Biochemist: The target is a DUF192 domain-containing protein from a Dehalococcoidia bacterium: MSLKGHAFVLEIAATPAERARGLMHRESLAENAGMLFVFPQESHLNFWMKNTLISLDILYMDSAGVVVDIQTMVPQPGVPDSELRHYPSAAPAQYALEINAGLAESLGFAVGNQAYFR

The starting design is a 68-residue minibinder: DLRRFLRRGKVLDEDGNEVEATDVRLSFDPDAHDLVLRYRDEDGEPRERRFPLREGRKYILVVETDED

Predicted starting complex, target first:
């Protein structure tokens, strides 16, 4: 069995303020761009699309960088915070990768895939 | 196959070589303002790589899939 690597050029959101801002207000991402969210410990993570204008795939990853859940998130313009959709992780995760929507399906990403820094 | 052990992952060491690692953990060091990758190498030795977080800096993450 052989493995195929798919590289992404990422910004990092590691502080509470950076994670809360995320990709808010971005009008586009380059094809292989995205954001990696780093949390201080593994837990059930919960994301939303507040002030987020582009559709995103989110890959939730455990402390070892193994994908544990994959979802597609869509913008909700004009929706108040109390009504925004939430996208909780299906299993505990310590990292979340946000990339352009559709890439997970087109590249064949699945639970159990391994991520690493280059 | 590295995936039979959930705590095992591929890591690139400081020379760019792939290492079969265990106990892989990525964390943030707020004092140094670094991302810190910790792991055990193939000999079981604890290793650490640091990635300074700087405005405008980009990082490369690779997601691996099985080749069809």

Where do they meet?

Structural biologist: Mainly along the binder's sixth strand. Its residues 59 to 65 make backbone hydrogen bonds alternately with two target strands, one running from Lys4 to Leu10, the other from Gln114 toward Arg118. Binder Leu26 also rests against target Tyr95 and Phe117. All structures here, and all gains, losses and ties, are computed rather than measured.

Biochemist: What does L12R+R57P do to the starting binder?

Structural biologist: The predicted effect is neutral, so neither swap stays. Binder Leu12 lies against target Arg118, and binder Arg57 grazes target Leu10; neither replacement keeps a steady contact. Those interactions seem dispensable, although contacts also shift along the sixth strand.

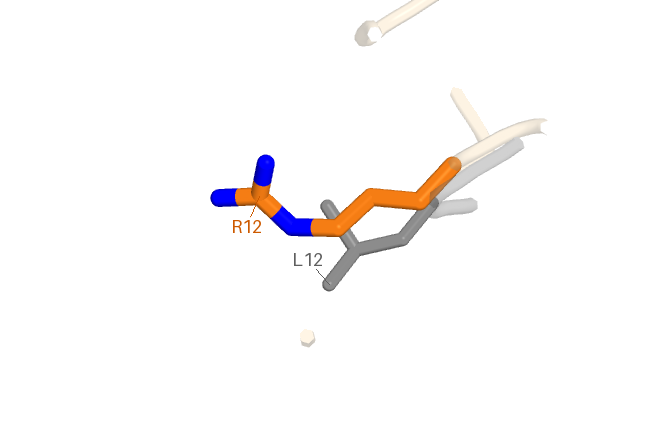
L12R, with the old binder overlaid on the new pose, old side chain gray and new orange; target residues, blue in close-ups, are too distant to appear. In every panel, a dashed line is a polar contact in that particular model; the discussion ignores those that don't recur across predictions.

Biochemist: And S27A?

Structural biologist: It ranks about the same and is set aside. Serine and alanine both merely brush target Tyr95, suggesting that the hydroxyl adds little.

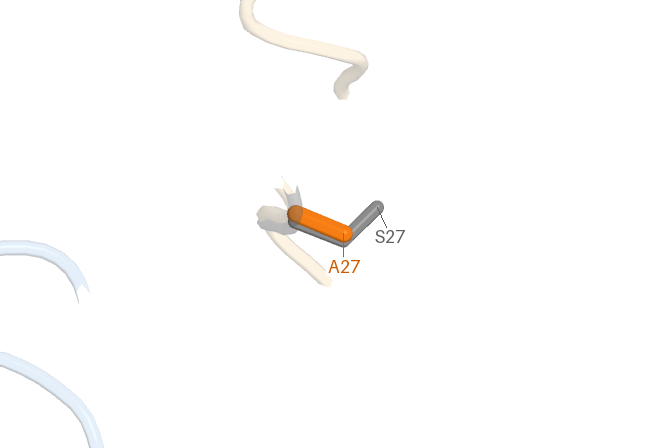
S27A, with no target residue near enough to draw.

Biochemist: What about V62W?

Structural biologist: The modelled interaction gets weaker. Binder Val62 sits among target Gly5, Ala7, Tyr116 and Arg118, with a backbone bond to Tyr116. The candidate cannot be placed reliably, but tryptophan may be too bulky for that space.

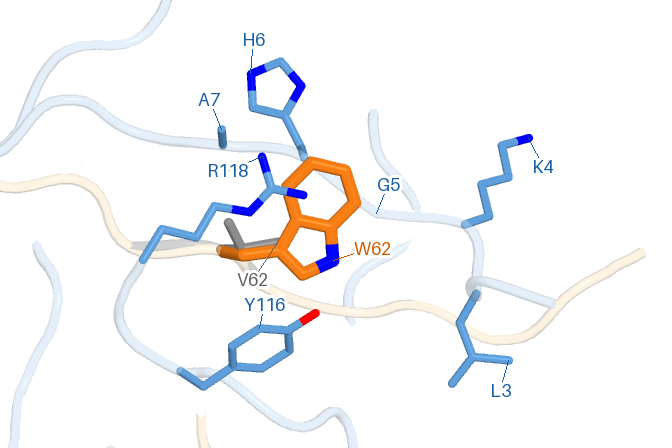
V62W near target Gly5, Ala7, Tyr116 and Arg118.

Biochemist: How does Y59W+T65S fare?

Structural biologist: It ranks lower. In the current lead, binder Tyr59 contacts target Ile12 and Phe117, while binder Thr65 hydrogen-bonds to target His6 and touches Phe109. The new pose is uncertain. A larger ring at 59 or a missing methyl at 65 could each disturb the packing.

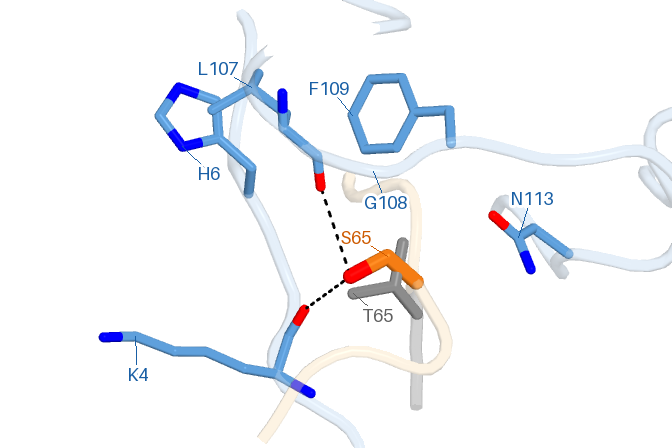
T65S near target Lys4, His6 and Phe109.

Biochemist: And E18A+V62S?

Structural biologist: The pair is expected to hurt. Binder Glu18 only skims target Tyr116, whereas binder Val62 is well surrounded. Small, polar serine may fill that space poorly, though with paired swaps and no dependable pose, the cause stays open.

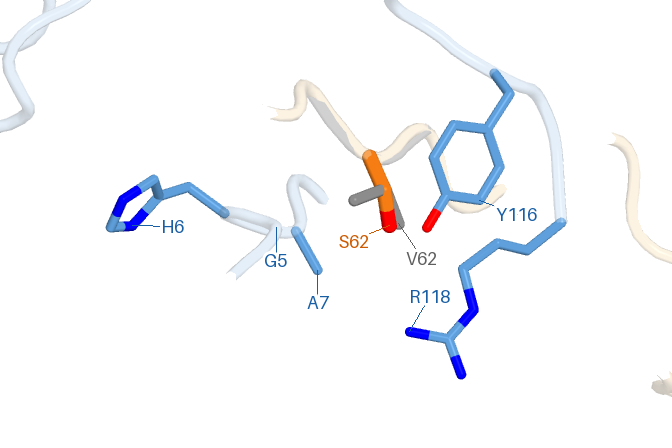
V62S near target Gly5, Ala7 and Tyr116.

Biochemist: What happens with T65W?

Structural biologist: The predicted effect is negative. Tryptophan removes the hydroxyl beside target His6 and brings a large ring to where threonine meets target Phe109. Crowding is plausible, but the new contacts are unresolved.

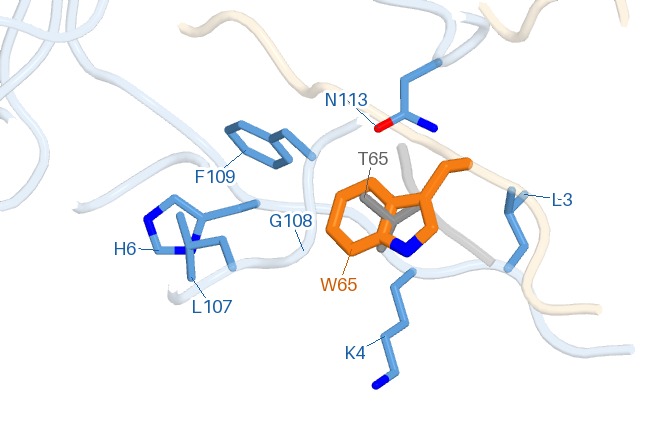
T65W near target His6, Leu107 and Phe109.

Biochemist: How about I60R?

Structural biologist: It ranks lower. Binder Ile60 pairs its backbone with target Arg118 and nestles against that residue. No clear pose emerges for the candidate; I suspect that putting one positive charge beside another is unfavorable.

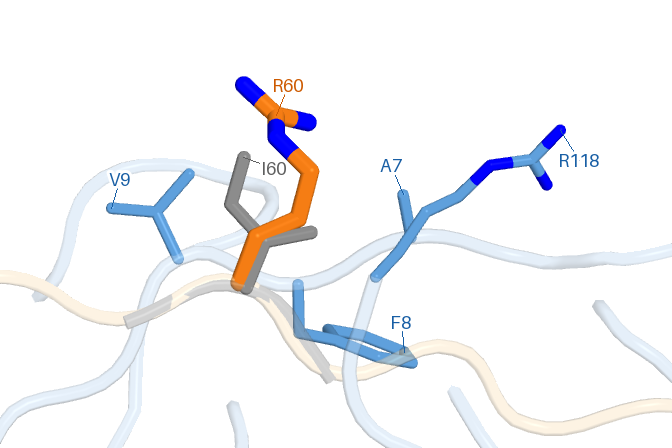
I60R near target Ala7, Val9 and Arg118.

Biochemist: And I60R+V63L?

Structural biologist: The modelled interaction weakens. Binder Val63 contacts target Phe8 and Phe109, and leucine keeps that hydrophobic character in another shape. The pose is doubtful, and since I60R alone already ranks lower, leucine's own effect is unclear.

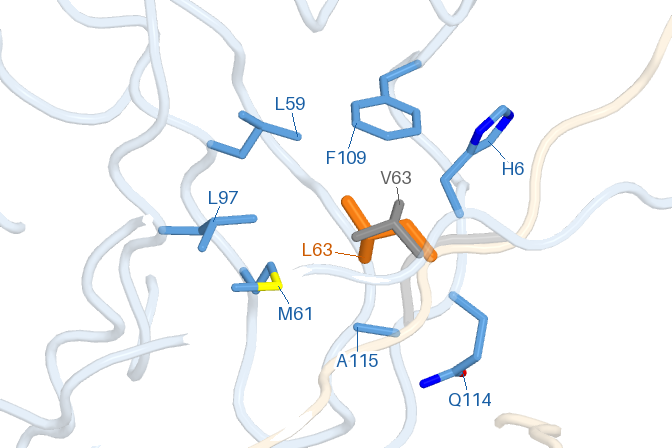
V63L near target Leu59, Leu97 and Phe109.

Biochemist: What does L35I+E64D do?

Structural biologist: It is expected to hurt. Binder Leu35 touches target Ile12 and Val38, while binder Glu64 lies against target Leu3 and hydrogen-bonds to Tyr116. Altered branching or a shorter acid could spoil those fits, but there is no trustworthy pose to distinguish them.

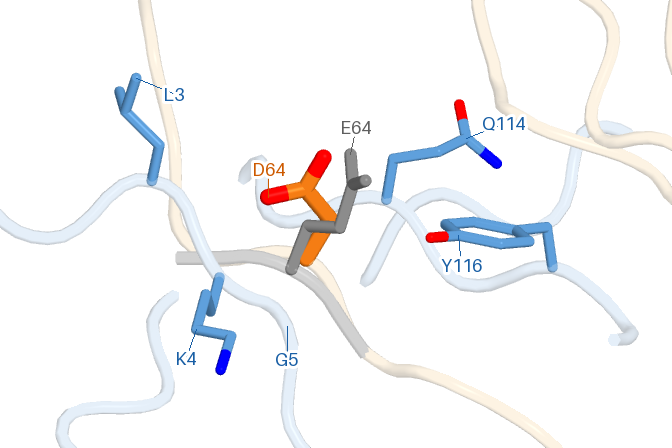
E64D near target Leu3, Gln114 and Tyr116.

Biochemist: And Y59F+V63A?

Structural biologist: This candidate ranks far lower. Binder position 59 loses its hydroxyl, and 63 loses much of the side chain that meets target Phe8 and Phe109. A hydrophobic gap could be costly, though the placement is unreliable and either swap may contribute.

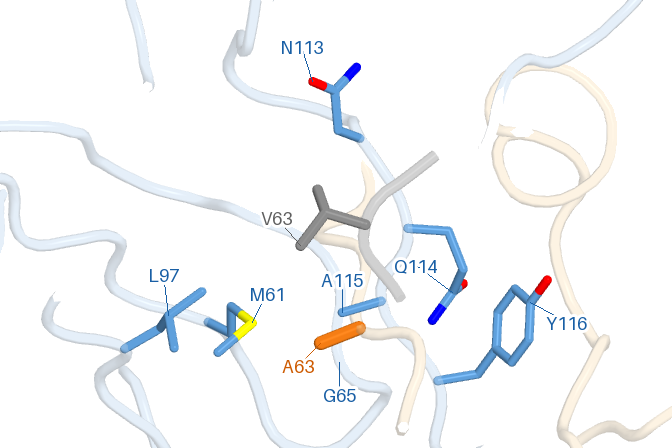
V63A, overlaid on the earlier design's pose, near target Met61, Leu97 and Ala115.

Biochemist: What about R38E?

Structural biologist: The modelled interaction gets stronger, making this the current lead. Neither arginine nor glutamate at binder position 38 holds a target contact. Elsewhere, binder Arg7 gains a hydrogen bond to target Ser63, and binder Lys58 meets target Leu10. The charge reversal may act indirectly; the contacts don't show how.

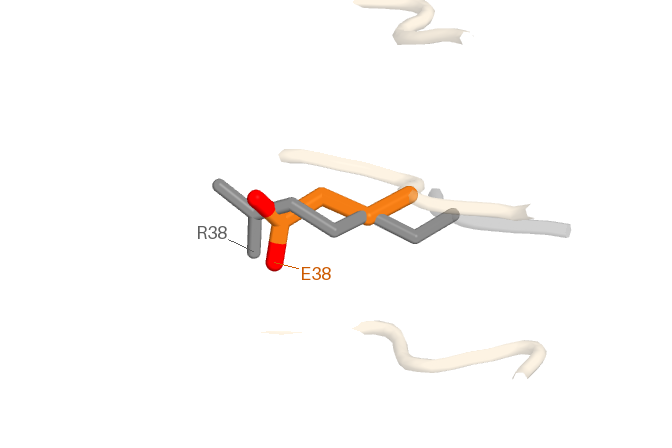
R38E, with no target residue within drawing range.

Biochemist: With Glu38 in the binder, what does V63I do?

Structural biologist: Its predicted effect is negative, so the current lead stands. Isoleucine keeps the backbone bond to target His6 and the contact with Phe109, but loses Phe8. The hydrogen bonds from binder Arg7 to target Ser63 and binder Glu64 to target Tyr116 also disappear. Perhaps the extra carbon nudges the strand.

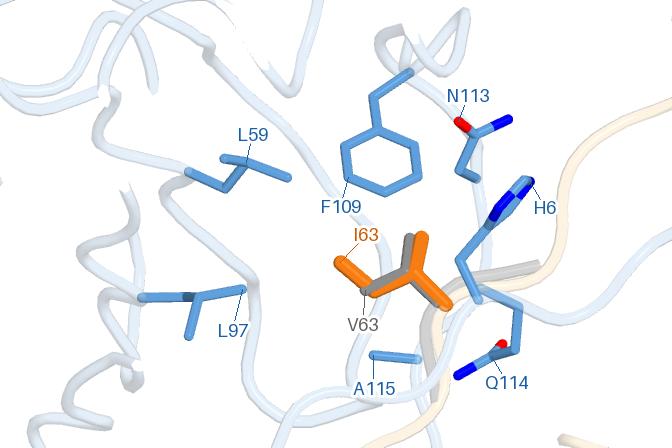
V63I near target His6, Leu97 and Phe109.

Biochemist: And R8F+Y59E?

Structural biologist: The modelled interaction gets much weaker. Binder Arg8 hardly reaches target Ala64, whereas binder Tyr59 rests on target Phe117 and shares a backbone bond with Leu10. Glutamate probably suits that hydrophobic patch poorly, but the pose is unresolved and R8F may share the blame.

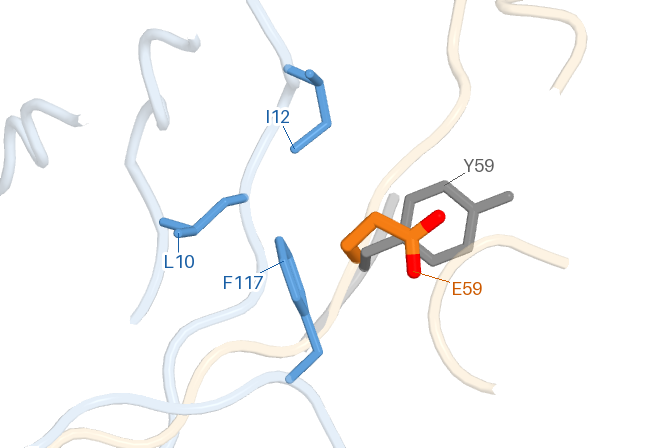
Y59E near target Leu10, Ile12 and Phe117.

Biochemist: How does G9R+V63I fare?

Structural biologist: It ranks far higher, and both swaps join the current lead. Binder Gly9 only grazes target Ala64 and Gln114; arginine's long side chain lies against target Leu3. Binder Ile63 now touches both target Phe8 and Phe109. Binder Val24 gains contact with target Tyr116, and binder Arg25 with target Ala64. Binder Leu26 trades its hydrogen bond to target Tyr95 for backbone pairing with Ala64.

Since V63I alone ranks lower on the same background, G9R makes the difference, possibly by reseating the binder. Whether it needs isoleucine alongside is unknown.

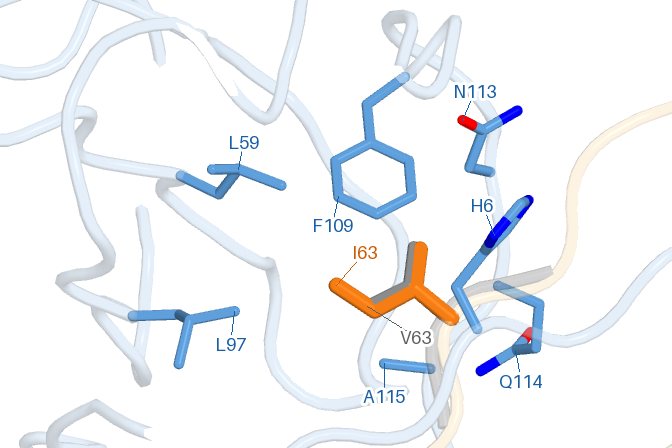
V63I near target His6, Leu59, Leu97 and Phe109.

Biochemist: What about S27A+R57G?

Structural biologist: The pair is expected to help, and both are carried forward. Each position stays peripheral, with binder Ala27 brushing target Ser63, Tyr95 and now Phe117, and binder Gly57 brushing target Leu10 and now Glu11. The firmer gains are binder Phe28 against target Phe39 and binder Pro30 against target Pro40. Smaller side chains may let the binder settle. S27A is neutral alone on the starting design, but that background differs, so neither swap gets sole credit.

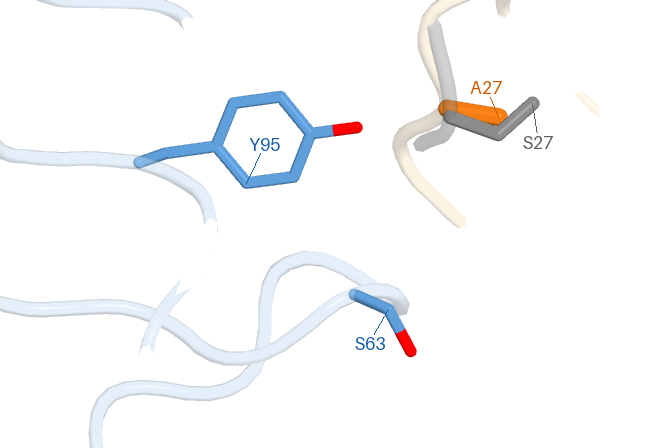
S27A near target Ser63 and Tyr95.

Biochemist: And L6N+I60V?

Structural biologist: The ranking is essentially unchanged, and neither is kept. Binder position 6 has no lasting target contact either way. Valine at 60 preserves the backbone bond and packing with target Arg118, so a smaller branched hydrophobe seems adequate.

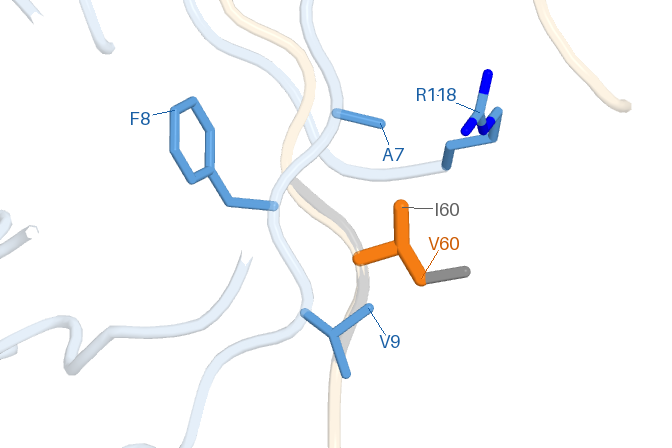
I60V near target Ala7, Val9 and Arg118.

Biochemist: Which design comes out best overall?

Structural biologist: The one carrying G9R+S27A+R38E+R57G+V63I, which ranks far above the start and has a confidently predicted interface: DLRRFLRRRKVLDEDGNEVEATDVRLAFDPDAHDLVLEYRDEDGEPRERRFPLREGGKYILVIETDED

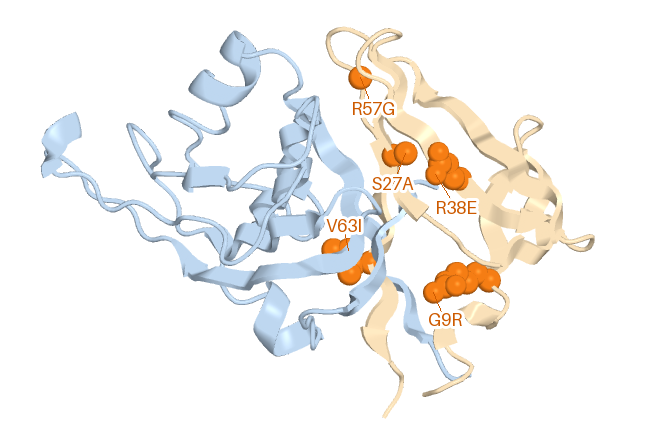
The final complex, target pale blue and binder pale orange, with side chains that differ from the start as orange spheres.

Biochemist: So what does this target want from a binder?

Structural biologist: The predictions favor a strand that pairs with both target strands and carries closely fitted side chains. On the binder, that means tyrosine at 59, isoleucine or valine at 60, leucine at 61 against target Leu10 and Phe117, and valine at 62. Position 63 takes valine, or isoleucine when binder Arg9 is present. Glutamate at 64 and threonine at 65 supply hydrogen bonds to target Tyr116 and His6.

Around that strand, they favor binder Arg9 against target Leu3, and hydrophobic binder Leu26, Phe28 and Pro30 across target Tyr95, Phe39 and Pro40. Glutamate is preferred to arginine at binder position 38, and binder Ala27 with Gly57 is favored as a pair.

They argue against tryptophan at binder positions 62 or 65 and arginine at 60. Less certainly, because the evidence comes from paired swaps, they also discourage an acid at 59 and shrinking the side chains at 62 to 65.